User: Which surface of the target does this nanobody cover? The target is the GntR-type helix-turn-helix domain of PhnF, a probable transcriptional regulator from Escherichia coli.

Target: PTRYQEIAAKLEQELRQHYRCGDYLPAEQQLAARFEVNRHTLRRAIDQLVEKGWVQRRQGVGVLVLMR

Starting nanobody: EVQLVESGGGVVQPGRSLRLSCAASGFTISDYYMHWVRQAPGKGLEWIGNILTSGLPLYNPSLKSLVTISRDDSTNTLYLQMNSLRAEDTAIYYCARQHDRGGDGDDDGFNFASWGKGTLVTVSS

Co-folded model of the target and the binder:
Amino acid sequence: PTRYQEIAAKLEQELRQHYRCGDYLPAEQQLAARFEVNRHTLRRAIDQLVEKGWVQRRQGVGVLVLMR
Amino acid sequence: EVQLVESGGGVVQPGRSLRLSCAASGFTISDYYMHWVRQAPGKGLEWIGNILTSGLPLYNPSLKSLVTISRDDSTNTLYLQMNSLRAEDTAIYYCARQHDRGGDGDDDGFNFASWGKGTLVTVSS
Repeated sequence: PTRYQEIAAKLEQELRQHYRCGDYLPAEQQLAARFEVNRHTLRRAIDQLVEKGWVQRRQGVGVLVLMR
Repeated sequence: EVQLVESGGGVVQPGRSLRLSCAASGFTISDYYMHWVRQAPGKGLEWIGNILTSGLPLYNPSLKSLVTISRDDSTNTLYLQMNSLRAEDTAIYYCARQHDRGGDGDDDGFNFASWGKGTLVTVSS
């Protein structure tokens, strides 16, 4: 799998186990640093999670965790 | 009133270890994602890591081998253990509470809901 697909899978597992609906993810800069990727690659991973309904982007606010 | 008070800083010799504490009041620490951040003299903020409400710590990989984040829910206290300290680890160390709603995390990543005042760690030979 591509790097962004690996990141999305890891985050999906963490969303099931460690995040709560209504919370925000850490900032994209922090996630990108954690996974050692550029912002573009991280955004692609988050976009996949948005498509699957795990999260929603809130412009100017962050990435909101949804109930799946 | 939300308060975060860091302690445990000071002057230490290179190669030594130090544990920082962050005492929280006005909220239950296990209900929020908590972060450690540092700022070296003349430098920008550097994210160290966080701990999720579940207790899972996540780290900046550049620091992962040097730090451990933990939380004691019974004392409402966040900890940062630092090992093998070097001169470049000299910084003010802050704990911070992530927003639970309506936070703004899309600019530089350091727009947290609440910050402590920081505790200075000086690593000097």

Model: It covers the target's helical residues H18, Q29, Q30 and R34 and neighboring loop residues, including Y19, R20, D23 and L25. Numbering runs sequentially along each chain, with no antibody scheme. Every structure and outcome here is computed rather than measured.

User: With that as the template, what does N50W do?

Model: N50, in CDR2, only grazes target P26. The mutant ranks about the same, so the template stays. Tryptophan rests against target P26, Q30 and L31, but the added contact brings no clear benefit.

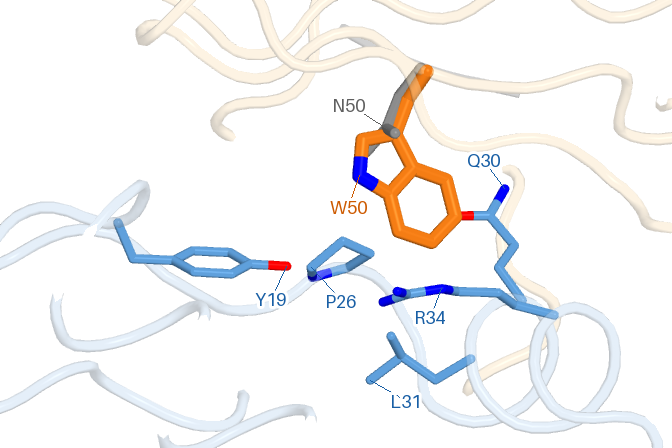
N50W, with the old side chain gray, the new one orange, and target Y19, P26, Q30, L31 and R34 blue. In every panel, a dashed line is a polar contact in that particular model; the text counts only contacts that most of the models share.

User: What about L58F, D100G and D107S together?

Model: L58 in CDR2 lies against target R34, while D100 and D107 in CDR3 brush target Y24 and Q29, respectively. This is a predicted loss, and the mutant is dropped. It has no reliable placement, and no single swap can be blamed.

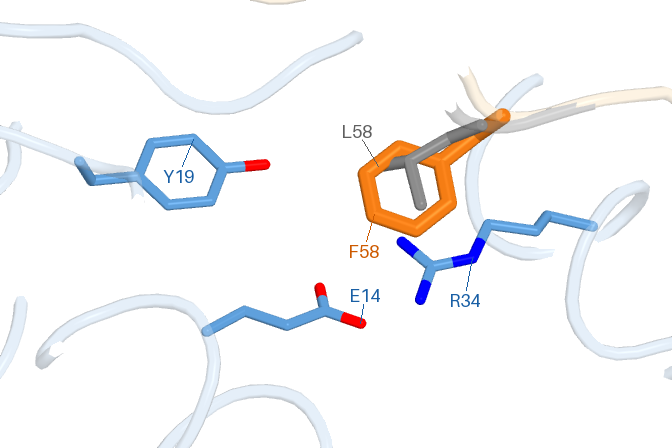
L58F beside target E14, Y19 and R34.

User: And Y33R, T53Y and Q98M?

Model: Y33 in CDR1 touches target Y19 and hydrogen-bonds to target D23. T53 in CDR2 meets target R20, and Q98 in CDR3 bonds to the target's L25 backbone. The mutant ranks worse and is set aside. Its pose is uncertain, but disturbing these contacts together may remove too much support.

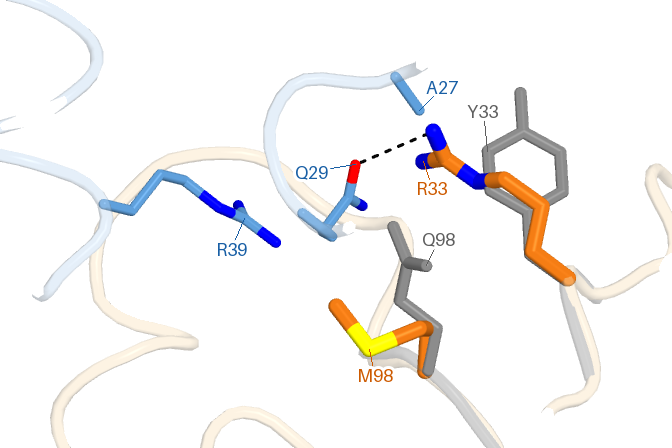
Y33R and Q98M near target A27, Q29 and R39, with the old binder overlaid on the new pose.

User: How do L56Y, L58F and D100G fare?

Model: L56 in CDR2 leans on target H18, L58 meets target R34, and D100 skims target Y24. By the model, this mutant is more likely to bind, and it becomes the template. Y56 keeps the H18 contact, F58 spans target E14, Y19 and R34, and G100 stays marginal. The aromatic rings may cover this patch more fully, though this comparison cannot divide the credit.

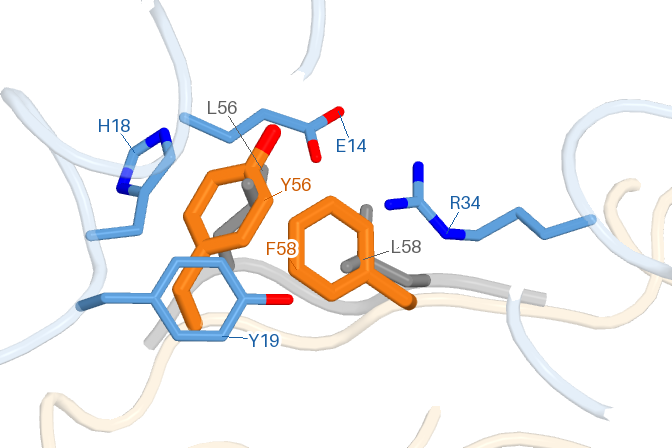
L58F and L56Y with target E14, H18, Y19 and R34.

User: What happens with F58D, G103R and D104H?

Model: F58 covers that patch, while in CDR3, G103 grazes target L25 and D104 rests on target G60. The predicted loss is large, so the template stands. No dependable pose emerges. A carboxylate replacing the ring near target E14 could be costly, but so could the loop swaps.

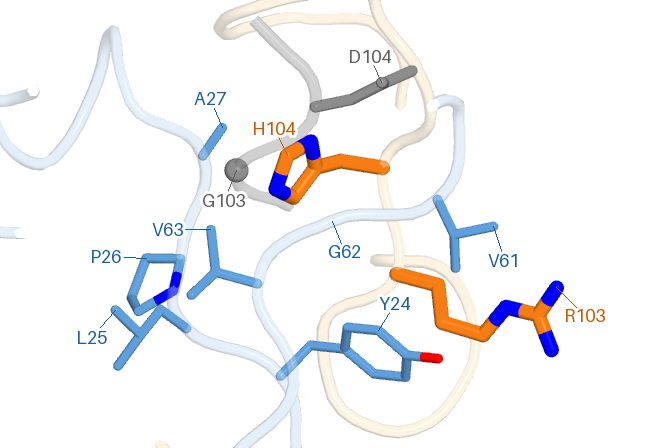
D104H and G103R with target Y24 to A27 and V61 to V63, the old binder overlaid on the new pose.

User: And G103V, D108H and F112Q?

Model: These CDR3 residues lightly touch target L25, Q29 and Q30, respectively. The mutant ranks far worse and is discarded. It cannot be placed with confidence, and such faint contacts do not explain the drop. Perhaps the original residues support the loop's shape.

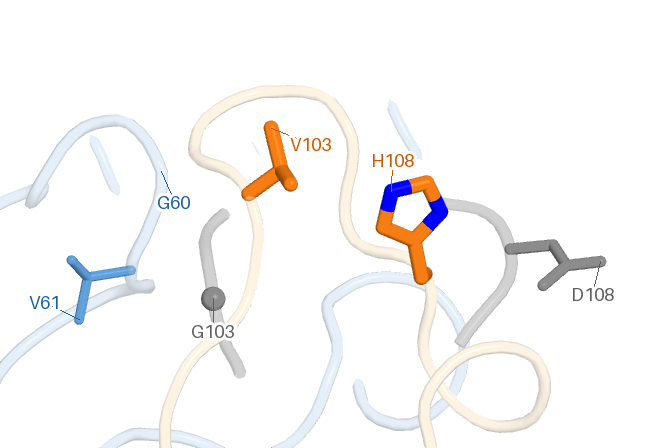
G103V and D108H near target G60 and V61, with the old binder superimposed on the new pose.

User: What does R101W do?

Model: R101, in CDR3, just reaches target V61 and G62. The mutant is level with the template by the score and is not kept. Tryptophan lies against target Y24 and V61, while binder T53 loses its packing with target R20, so the changes may cancel.

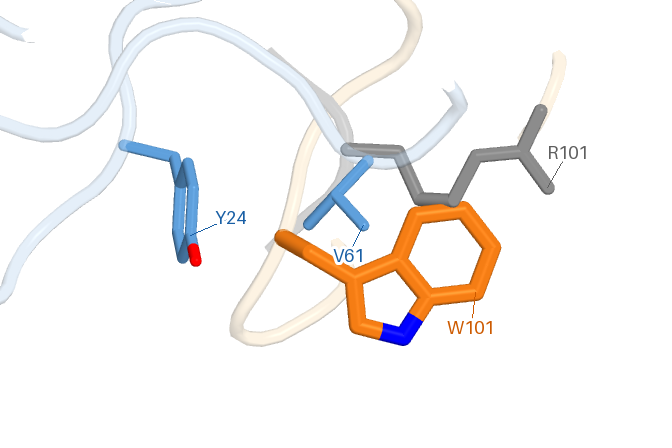
R101W with target Y24 and V61, the old binder overlaid on the new pose.

User: How about L52Y, T53H and D106Y?

Model: L52 sits against target H18 and Y19, T53 touches target R20 and bonds to target D23, and D106 skims target R39 and R43. The mutant is slightly inferior by the score, leaving the template unchanged. Y52 now bonds to target D23 and H53 to target R20, while Y106 stays peripheral. The new bonds may not repay the leucine's lost packing.

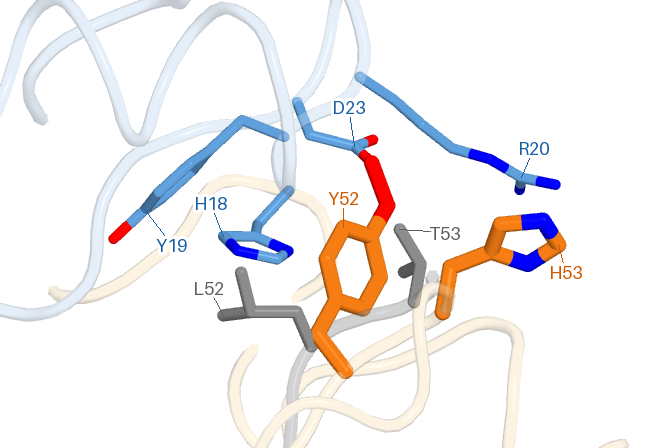
L52Y and T53H with target H18, Y19, R20 and D23.

User: And D107S alone?

Model: D107 has only glancing contact with target A27, Q29 and R39. The swap gives a predicted gain and joins the template. S107 hydrogen-bonds through its backbone to target R39, so a small neutral residue may let the loop settle closer. This template differs from the earlier L58F, D100G, D107S mutant only by L56Y, which suggests the tyrosine matters in this combination.

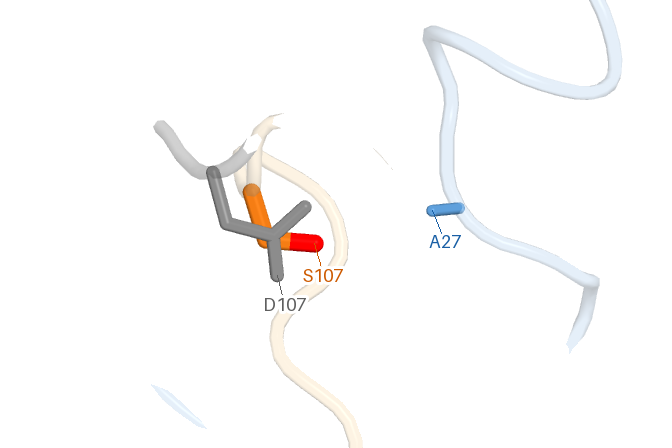
D107S beside target A27.

User: What about G102Y?

Model: G102, in CDR3, brushes target V61. The mutant is less likely to bind, by the model, and is dropped. Y102 makes a backbone-to-backbone hydrogen bond with target V61, and binder Y33 shifts its contacts from target Y24 to D23 and L25. Losing glycine's flexibility may outweigh the new bond.

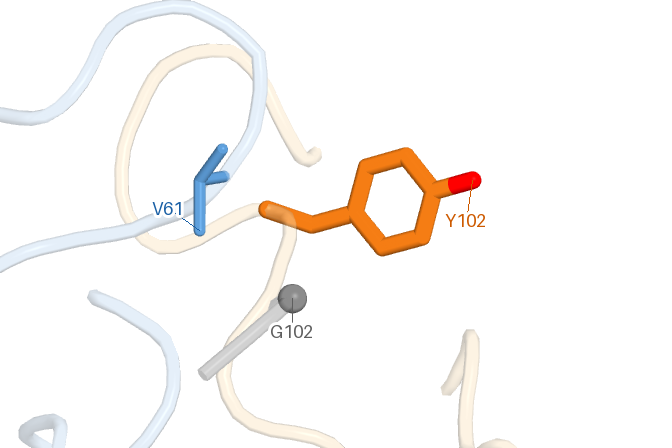
G102Y beside target V61, with the old binder superimposed on the new pose.

User: And G105K?

Model: G105 in the same loop grazes target E28, V61 and G62. There is no clear predicted change, so the template stays. Lysine meets target G60 and binder R101 forms a salt bridge with target D23, but binder Q98 loses its bond to target L25, possibly an even trade.

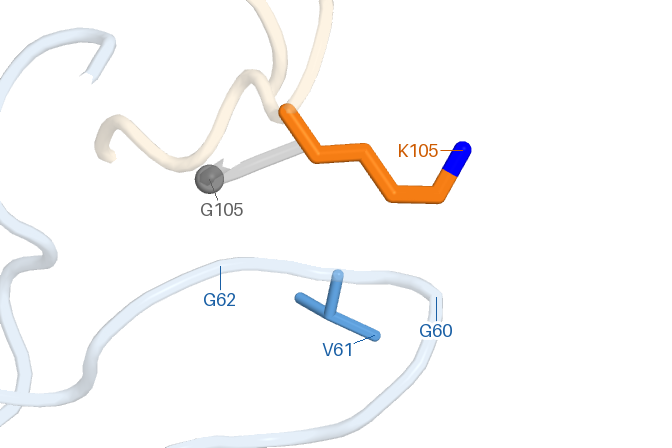
G105K with target G60, V61 and G62.

User: What comes of Y56K, F58P and S107D?

Model: Y56 rests on target H18, F58 covers target E14, Y19 and R34, and S107 bonds to target R39. The mutant is far inferior by the score and is discarded. Its pose is unreliable, but removing both rings and restoring the aspartate plausibly undoes the earlier gains. Proline may also distort the backbone.

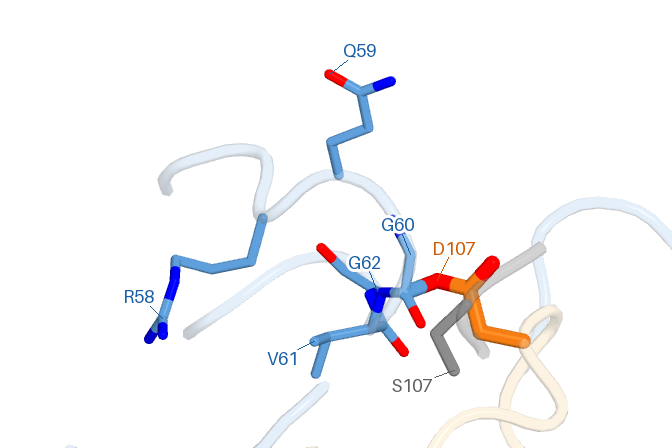
S107D with target R58 to G62, the old binder overlaid on the new pose.

User: How does G103S fare?

Model: In this template, G103 lightly touches target V61 and G62. The mutant ranks worse and is not kept. The backbones of binder S103 and G102 bond to those of target V61 and G62, but binder Y33 loses contact with target Y24 and P26. Glycine may permit a loop shape that suits the rest of the interface.

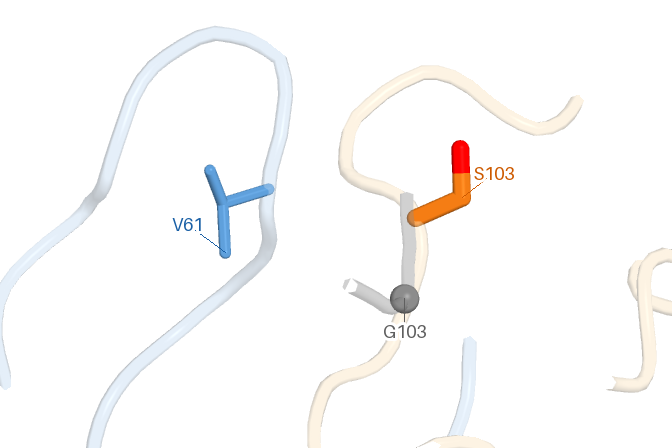
G103S beside target V61.

User: And Y33F?

Model: Y33 contacts target Y19, D23, Y24 and P26 and bonds to the Y24 backbone. The mutant is superior by the score and becomes the template. F33 retains target Y19, D23 and P26, binder Q98 picks up a bond to the target's Y24 backbone, and binder F58 loses target Y19. The ring appears to be the useful part, with glutamine perhaps taking over the hydroxyl's role.

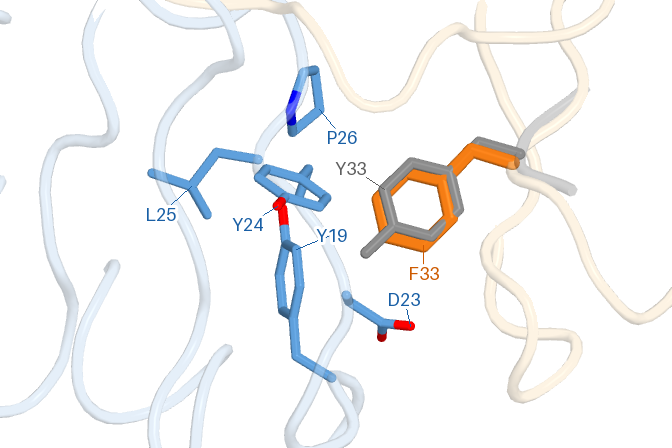
Y33F with target Y19, D23, Y24, L25 and P26.

User: Which design is best overall?

Model: The one carrying Y33F, L56Y, L58F, D100G and D107S: EVQLVESGGGVVQPGRSLRLSCAASGFTISDYFMHWVRQAPGKGLEWIGNILTSGYPFYNPSLKSLVTISRDDSTNTLYLQMNSLRAEDTAIYYCARQHGRGGDGDSDGFNFASWGKGTLVTVSS

It ranks far better than the start, with moderate confidence in its predicted interface.

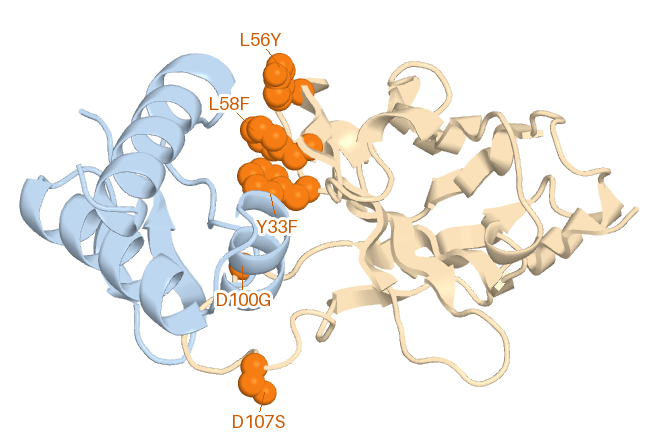
The final complex, with the target pale blue, the binder pale orange and side chains that differ from the start as orange spheres.

User: So what does this target want from a binder?

Model: The predictions favor aromatic packing: phenylalanine at binder position 33 against target Y19, D23 and P26, tyrosine at 56 on target H18, and phenylalanine at 58 across target E14 and R34, though that swap is never tested alone. Binder L52 and framework residues W47 and P61 extend the covered surface.

In CDR3, they favor glutamine at 98 bonding to the target's Y24 and L25 backbone, serine over aspartate at 107 near target R39, and glycine at 102 and 103. They disfavor replacing those glycines, even when backbone bonds appear. Charged residues at 33, 56 or 58 and proline at 58 also look risky, although that evidence comes only from combined swaps. Extra bulk at 50, 101 or 105 adds contact without a predicted gain.